Sequence changes in a nanobody against an antibiotic biosynthesis monooxygenase

The target is an antibiotic biosynthesis monooxygenase from Gammaproteobacteria, and the sequence shown may be one domain of it.

Target sequence: MSYQLIVQFKVKDGKADQFVEIMQNAKSRIAEAPGCQGVEVLLSADNPNKVVLSEVWETTELHDQYAAKMRESGSMDQMATFLDGMPESEIFEIK

Starting nanobody, numbered sequentially along the chain: DVQLQASGGGSVQAGGSLRLSCVASQNIVRFISMGWYRQVPGSQRERVALIFYGVPFYAGSVEGRFTISRDNAKNSIYLQMNNLKPEDSAVYYCRAQKRRTYWGQGTQVTVSS

Here is the predicted structure of the unmutated complex.
Amino acid sequence: MSYQLIVQFKVKDGKADQFVEIMQNAKSRIAEAPGCQGVEVLLSADNPNKVVLSEVWETTELHDQYAAKMRESGSMDQMATFLDGMPESEIFEIK
Amino acid sequence: DVQLQASGGGSVQAGGSLRLSCVASQNIVRFISMGWYRQVPGSQRERVALIFYGVPFYAGSVEGRFTISRDNAKNSIYLQMNNLKPEDSAVYYCRAQKRRTYWGQGTQVTVSS
Repeated sequence: MSYQLIVQFKVKDGKADQFVEIMQNAKSRIAEAPGCQGVEVLLSADNPNKVVLSEVWETTELHDQYAAKMRESGSMDQMATFLDGMPESEIFEIK
Repeated sequence: DVQLQASGGGSVQAGGSLRLSCVASQNIVRFISMGWYRQVPGSQRERVALIFYGVPFYAGSVEGRFTISRDNAKNSIYLQMNNLKPEDSAVYYCRAQKRRTYWGQGTQVTVSS
């Protein structure tokens, strides 16, 4: 019944450490959101500019409510300045 | 289900402008992303521009020439395409992501030299 959101970010050269720090701060806020069951920030072992955010949500509706709040906060605007391309995302059902 | 209706394609000479529109059947505030992809025959669809959590992103080949925007009240996104080049010729598709990915019908953009 749980859902996992995977978001892949391509970070500008030399910016991965700063971006990961920002994502760790965001992780704390996401983990407090209603319906969030887990958050992880992952750095690719092979690609130093590839960062993954993994979020586990009880329902997609609760994630949708968080997404609306995130847009209002402006947090993505700051993260976008570190990115070298469009993020990719997919939602999975956890069996 | 989400229905996406794309429009605004057409023919234009190089250097010209076009504006694409995509209307969603649901409130677009809840979408993770909405954006535009394009495809030439024989190739995979490529990402052109998207709004991800409210922030616009662009492919390098169109940055500075294309502007994506949205109007939440009209459940619509737009792609303003300026300084069009022949290599911009393609079928343009609107894509939205929520729990699932939804695609609109394509709209043809043709740029002649």

No binding measurement supports the outcomes described here; the structures and the rankings alike are computed predictions.

The first variant carried Y to I at position 53, in CDR2 of the nanobody. In the starting design, which served as the first template, Y53 hydrogen-bonded to H63 of the target and packed against the target's A67, M70 and M76. The mutation is expected to hurt: the variant scored below the template, which was kept. I53 touched only M76. Isoleucine has neither a hydroxyl group nor an aromatic ring, which probably explains the smaller set of contacts.

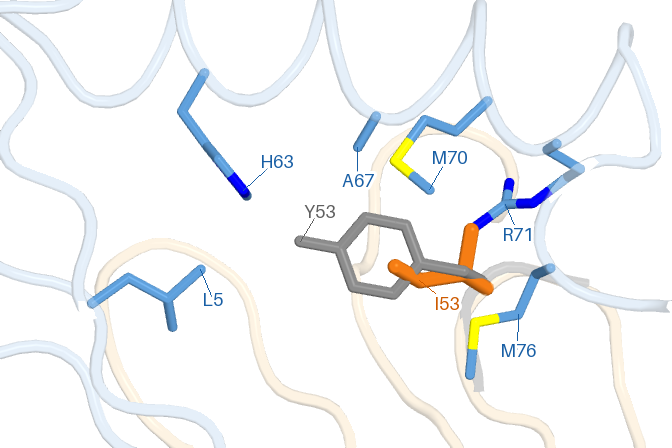
Close-up of Y53I, with the old side chain in gray, the new one in orange and target residues L5, H63, A67, M70, R71 and M76 in blue. Throughout, dashed lines are the polar contacts of just the one model drawn; the text counts only contacts that most of the models share.

The next variant combined R to S at position 30 in CDR1, Y to H at position 53 and R to N at position 99 in CDR3. In the template, R30 lay against the target's D64, Y53 made the contacts already described, and R99 packed on Y3 and T60 and formed a salt bridge with E93 of the target. The variant scored above the template and replaced it. S30 still met D64, and H53 kept A67, M70 and M76 but not the hydrogen bond to H63. N99 kept only T60, while the binder's unchanged I32 gained contact with the target's L5. Histidine may have succeeded where isoleucine did not because it retains an aromatic ring, but the three mutations came together and none can be credited alone.

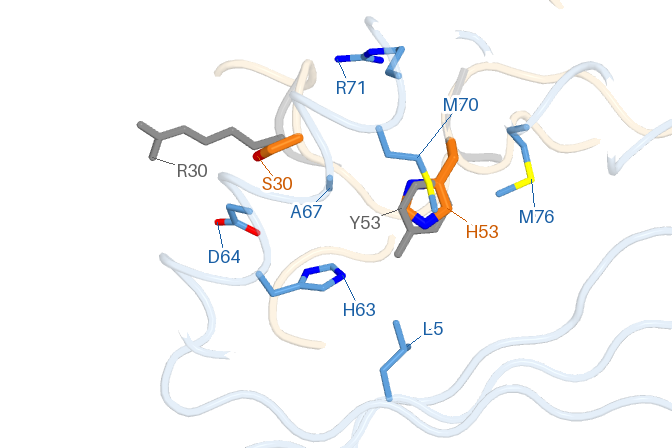
Close-up of Y53H and R30S, with target residues L5, H63, D64, A67, M70, R71 and M76.

From this new template, V to A at position 29, S to T at position 30 and F to I at position 57 were tried together. V29 made a hydrogen bond to the target's R71 through its backbone, S30 lay against D64, and F57, in CDR2, packed on the target's A80, L83, M86 and P87. The variant scored far below the template, which stayed in place. The model could not settle on a reliable placement for it, so no new contacts can be described. Losing the aromatic ring at position 57 is one plausible cost, though the other two mutations cannot be excluded.

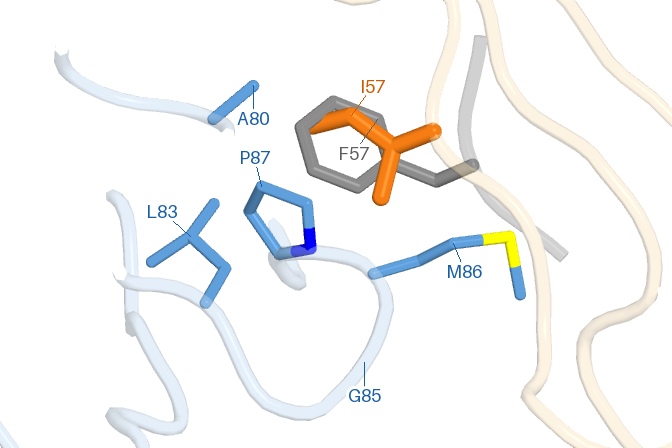
Close-up of F57I, with target residues A80, L83, G85, M86 and P87.

Another triple variant took S to G at position 30, F to Y at position 52 and V to T at position 55. In the template S30 packed on D64, F52 packed on V7, M76 and P87, and V55 packed on M76 and D77, all on the target. Together the changes are expected to hurt, and the template was retained. G30 made only slight contact with D64 and A67. Y52 kept the same three neighbors as phenylalanine, T55 kept M76 and gained a hydrogen bond to D77, and F57 of the binder reached M76 as well. These contacts do not account for the lower score.

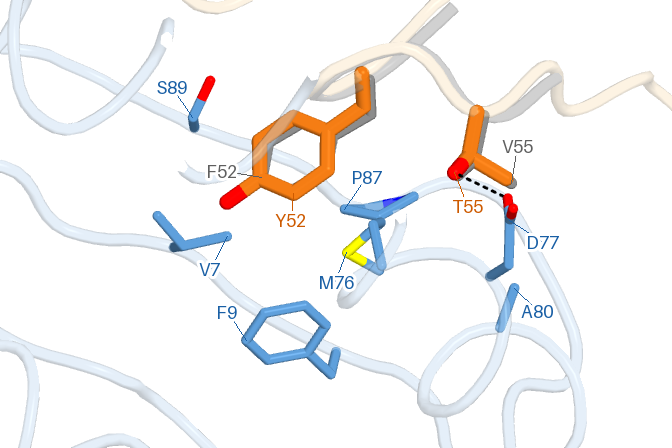
Close-up of F52Y and V55T, with target residues V7, F9, M76, D77, A80, P87 and S89.

Two CDR positions changed in the following variant: V to T at position 29 and A to I at position 59. The backbone of V29 hydrogen-bonded to the target's R71, and A59 made only marginal contact with M86. This variant scored below the template, so neither mutation was carried forward. T29 preserved the backbone hydrogen bond, I59 gained nothing appreciable at M86, and the binder's V55 additionally packed on A80. The listed contacts offer no clear reason for the loss.

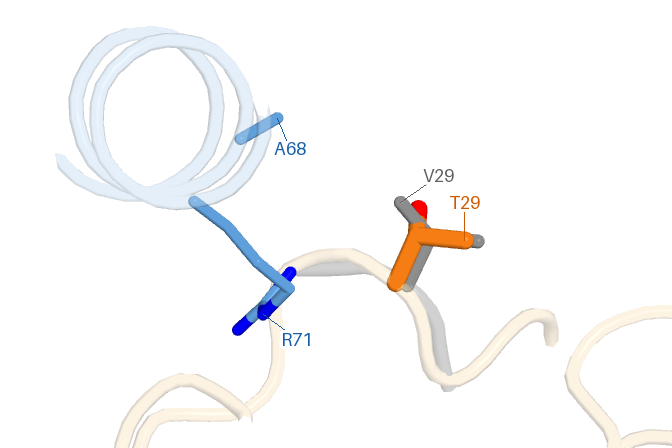
Close-up of V29T, with target residues A68 and R71.

Next came V to S at position 29 with F to W at position 52. V29 still held R71 through its backbone, and F52 packed on V7, M76 and P87 of the target. The pair scored above the template and became the new one. W52 kept all three of those neighbors, added F9 and M79, and hydrogen-bonded to S89. S29 was left with only a weak contact to R71, but H53 of the binder now hydrogen-bonded to R71 and packed on it. In exchange, H53 lost M70, I32 lost L5, and the binder's R70 no longer sat close to the like-charged R71. The larger aromatic surface of tryptophan probably helped, although its effect was not separated from that of V29S.

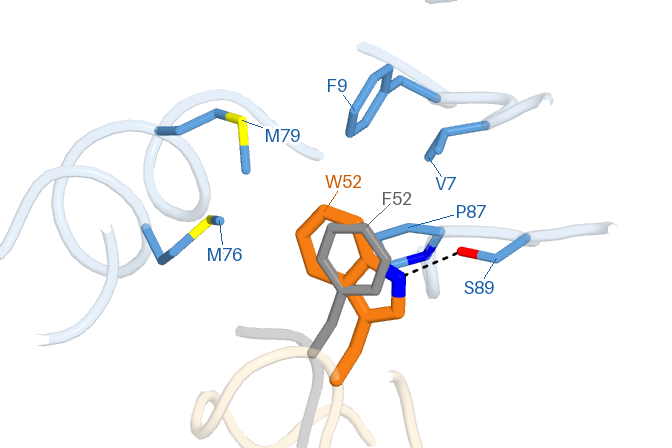
Close-up of F52W, with target residues V7, F9, M76, M79, P87 and S89.

A single mutation, Q to L at position 97 in CDR3, was then made. Q97 hydrogen-bonded to the backbone of the target's S89 and packed against that residue. The change is expected to help: the variant scored above the template and was adopted. L97 gave up the hydrogen bond, kept its packing on S89 and added I91, while the binder's N99 packed on T60. Because nothing else was altered, the gain belongs to this mutation, and the likely reason is that a nonpolar side chain suits the nonpolar I91.

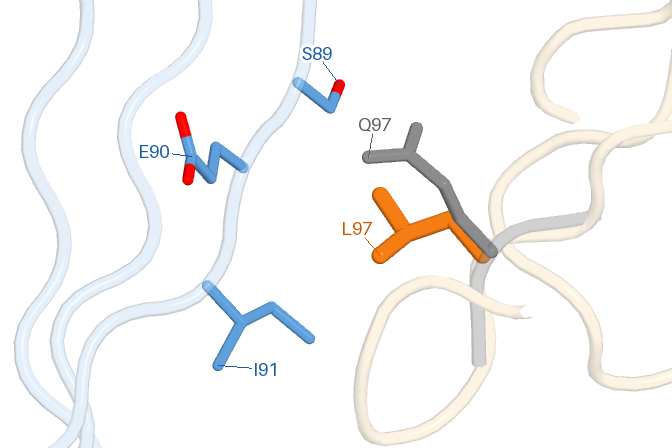
Close-up of Q97L, with target residues S89, E90 and I91.

H to Y at position 53 was next paired with K to R at position 98 in CDR3. H53 hydrogen-bonded to R71 and packed on R71 and M76, while K98 made only marginal contact with D64 and I91 of the target. The variant scored below the template, which was unchanged. Y53 switched its hydrogen bond to H63 and packed on A67 and M76, leaving R71. R98 formed a salt bridge with D64, and the binder's R70 came close to R71, where two positive charges would be expected to repel. A new salt bridge therefore did not rescue the pair.

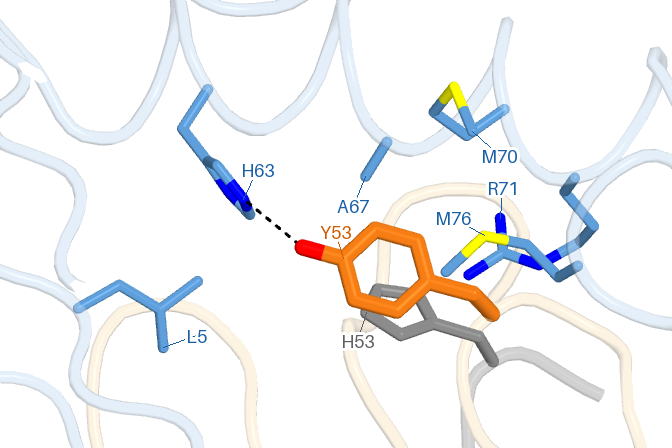
Close-up of H53Y, with target residues L5, H63, A67, M70, R71 and M76.

The same H to Y mutation at position 53 was also tested with F to V at position 31 and N to H at position 99. F31 of the binder hydrogen-bonded to R71 through its backbone, H53 held R71 and M76 as before, and N99 packed on T60. This combination scored far below the template and was dropped. V31 made only slight contact with R71, and Y53 again turned to H63, packing on A67, M70 and M76. H99 still met T60, R70 again lay near R71, and L97 lost I91. Weaker engagement of R71 is a reasonable explanation, but the combination does not show which mutation did most of the damage.

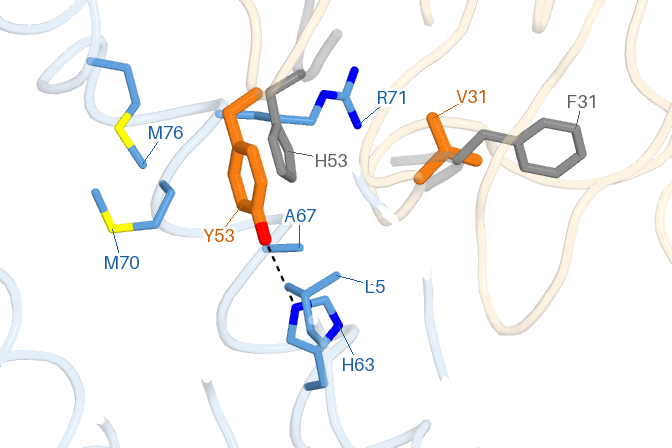
Close-up of H53Y and F31V, with target residues L5, H63, A67, M70, R71 and M76.

Three mutations followed in CDR2 and CDR3: V to R at position 55, F to M at position 57 and L to P at position 97. V55 packed on M76, D77 and A80; F57 packed on A80, L83, G85, M86 and P87; L97 packed on S89 and I91, all in the target. The variant scored far below the template, which remained. The predicted complex was too uncertain to yield new contacts. Replacing compact, nonpolar valine with large, charged arginine may have contributed, but the three effects are not separable.

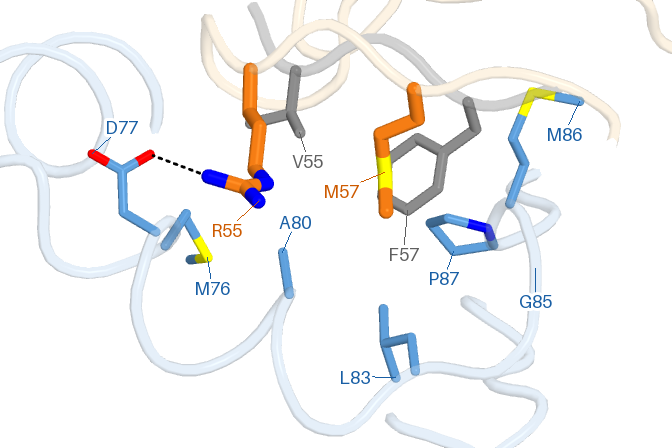
Close-up of F57M and V55R, with target residues M76, D77, A80, L83, G85, M86 and P87.

Another variant joined S to R at position 29, L to I at position 97 and R to F at position 100 in CDR3. S29 was only lightly in touch with R71, L97 packed on S89 and I91, and R100 had a marginal contact with I91. The outcome was a large predicted loss, and the template stood. No trustworthy arrangement of the new side chains emerged. An arginine at position 29 would bring positive charge toward the target's R71, a possible cause, though L97I and R100F remain equally open to suspicion.

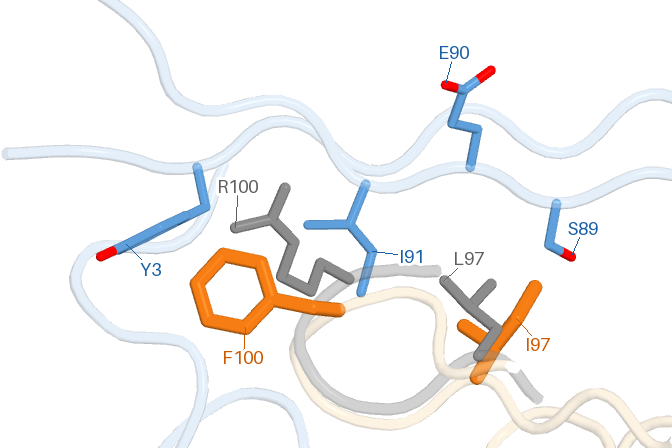
Close-up of L97I and R100F, with target residues Y3, S89, E90 and I91.

K to R at position 98 was then examined by itself. K98 had only slight contact with the target's D64 and I91. The variant scored level with the template, which was not replaced. R98 formed a salt bridge with D64, yet this brought no predicted benefit. Since K98R alone was neutral, the loss seen when it accompanied H53Y probably came mainly from the tyrosine.

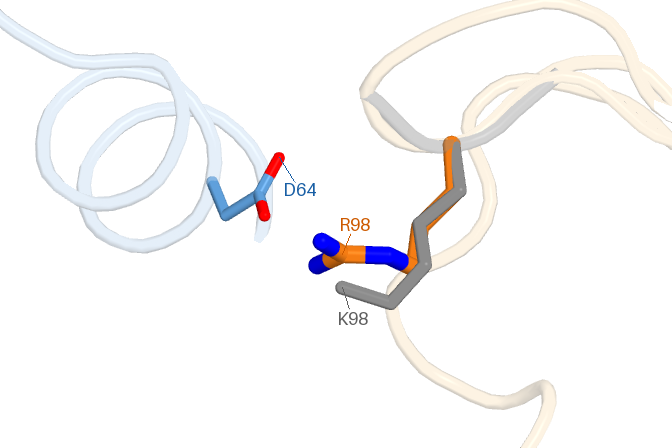
Close-up of K98R, with target residue D64.

The next variant altered three nonpolar positions: I to F at 32, W to T at 52 and F to Y at 57. In the template I32 packed on H63 and I91, W52 packed on V7, F9, M76, M79 and P87 and hydrogen-bonded to S89, and F57 packed on A80, L83, G85, M86 and P87 of the target. The variant scored far below the template and was not kept. Its placement on the target was unreliable, leaving no contacts to compare. Threonine is much smaller than tryptophan and could hardly cover the same surface, which may be part of the reason.

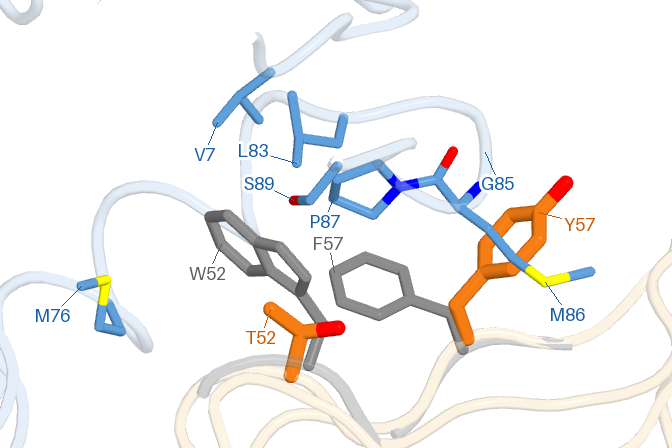
Close-up of F57Y and W52T, with the variant laid onto the earlier design's pose and target residues V7, M76, L83, G85, M86, P87 and S89 shown.

S to T at position 30, I to N at position 32 and A to N at position 59 were also combined. S30 made slight contact with D64 and R71, I32 packed on H63 and I91, and A59 lay at the margin of M86. The set is expected to hurt badly, so the template stayed. T30 and N59 changed little in their contacts, whereas N32 retained only faint contact with L5, H63 and S89. Polar asparagine in place of nonpolar isoleucine is the likeliest cause, though not an isolated one.

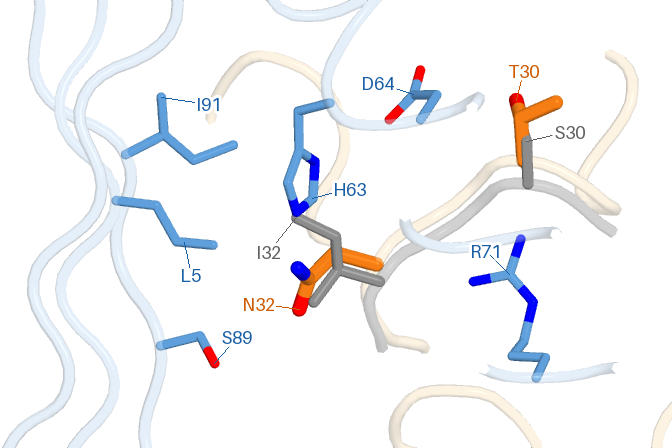
Close-up of I32N and S30T, with target residues L5, H63, D64, R71, S89 and I91.

A single mutation, L to Y at position 50, was made in CDR2, where L50 packed on the target's M86. The variant scored far below the template, which was retained. Y50 still packed on M86 and even hydrogen-bonded to the backbone of P87. At the same time, the binder's R47 lost its own hydrogen bond to the P87 backbone, and N99 lost T60. The bulkier tyrosine probably disturbed its neighbors, so one added hydrogen bond did not compensate.

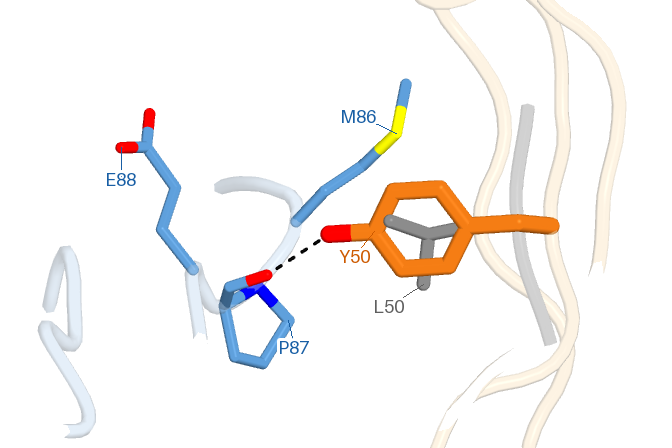
Close-up of L50Y, with target residues M86, P87 and E88.

K to R at position 98 returned alongside T to V at position 101, also in CDR3. K98 touched D64 and I91 only marginally, and T101 had no steady contact with the target. The result was about even with the template, and no change was carried forward. This time R98 had just a slight contact with I91 and no salt bridge, V101 remained away from the target, and S30 gained a backbone hydrogen bond to R71. Positions with so little contact would be expected to have little influence.

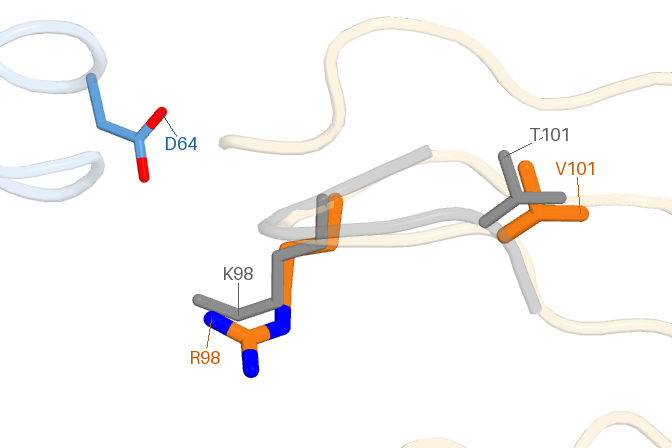
Close-up of K98R and T101V, with target residue D64.

W to M at position 52 and F to L at position 57 were tried together. In the template W52 spanned V7, F9, M76, M79 and P87 and hydrogen-bonded to S89, and F57 packed on A80, L83, G85, M86 and P87. The variant scored far below the template and was set aside. The modelled complex was again too uncertain for its contacts to be read. Both replacements are nonpolar, so the loss of aromatic surface is a more likely cause than a loss of greasiness, with the share of each position unresolved.

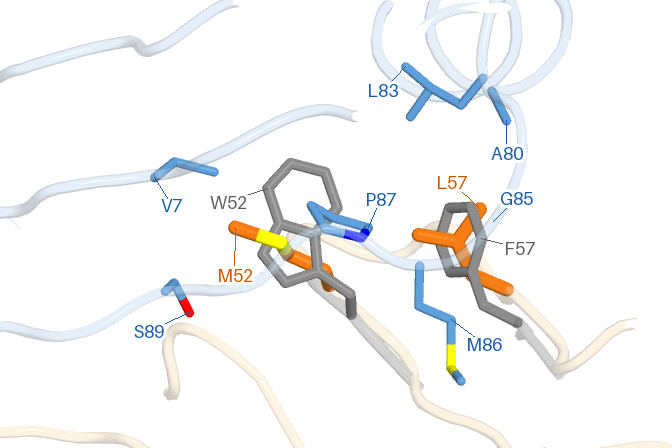
Close-up of W52M and F57L, with target residues V7, A80, L83, G85, M86, P87 and S89.

N to H at position 99 was tested alone. N99 packed on the target's T60. The variant and the template scored about the same, and the template was kept. H99 packed on T60 too, which fits the neutral result. This also makes N99H an unlikely source of the large loss seen when it was combined with F31V and H53Y.

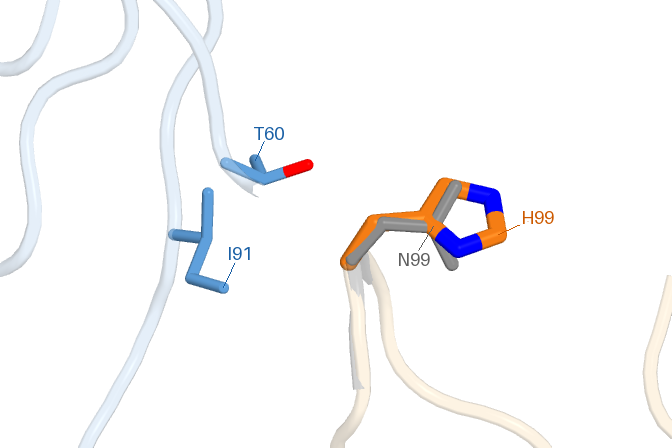
Close-up of N99H, with target residues T60 and I91.

Last, S to G at position 30 was paired with I to T at position 32. S30 had faint contact with D64 and R71, and I32 packed on H63 and I91. The pair scored far below the template and was rejected. T32 kept only slight contact with L5, H63 and S89, and G30 lightly touched D64, A67, A68 and R71. Elsewhere, L97 gained E90, H53 gained A67 but lost its hydrogen bond to R71, and R70 moved near R71. As with asparagine, a polar side chain at position 32 probably packs less well, but S30G may have added to the loss.

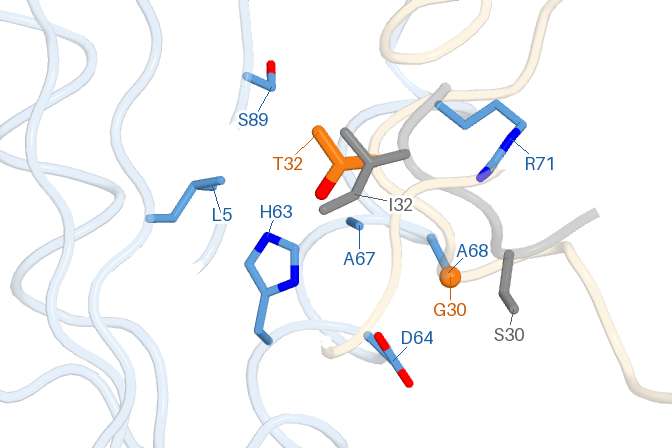
Close-up of I32T and S30G, with target residues L5, H63, D64, A67, A68, R71 and S89.

The best design overall was therefore the template established by Q97L. It carries V29S, R30S, F52W, Y53H, Q97L and R99N, and is predicted to score far above the starting nanobody.

Best design: DVQLQASGGGSVQAGGSLRLSCVASQNISSFISMGWYRQVPGSQRERVALIWHGVPFYAGSVEGRFTISRDNAKNSIYLQMNNLKPEDSAVYYCRALKNRTYWGQGTQVTVSS

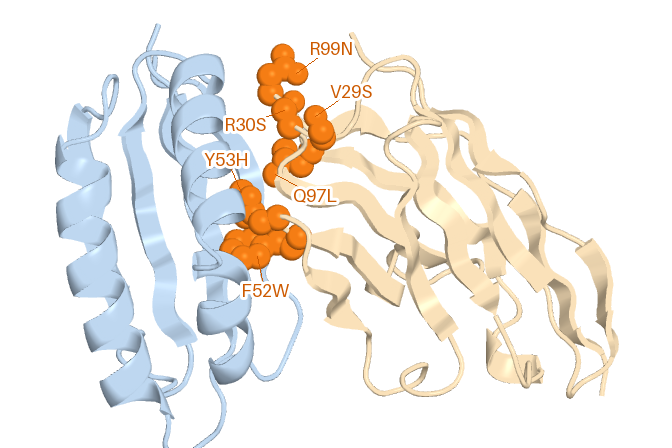
The whole final complex, with the target in pale blue, the binder in pale orange and the side chains that differ from the start as orange spheres.

For this target, the predictions favor a largely nonpolar interface with a few well-placed polar contacts. Binder position 52 appears to want a large aromatic side chain: tryptophan covers V7, F9, M76, M79 and P87, and variants that replaced it with threonine or methionine fell far behind, always with a second change at position 57. Phenylalanine is favored at 57, against A80, L83, G85, M86 and P87; isoleucine, methionine, tyrosine and leucine all appeared in failing combinations, but none was tested alone. Leucine at 50 has firmer support, because tyrosine there was costly by itself.

Position 97 favors leucine over glutamine, the clearest single gain, while proline and isoleucine there were seen only in poor combinations. Position 32 seems to need a nonpolar side chain near H63 and I91, since asparagine and threonine both lost that packing; phenylalanine also failed, but in company. At position 53, histidine beside R71 is favored over tyrosine in the improved design, and isoleucine was worse than tyrosine at the start. Keeping F31, whose backbone holds R71, and R47, whose side chain holds the backbone of M86 and P87, is prudent, though neither was tested alone.

Positions 98 and 99 look tolerant: arginine for lysine and histidine for asparagine each made no clear difference. The predictions advise against shrinking the aromatic side chains, placing polar groups at position 32, or trusting one extra hydrogen bond or salt bridge to repay disturbed packing. Added positive charge near R71 is also best avoided, though the evidence for that is indirect.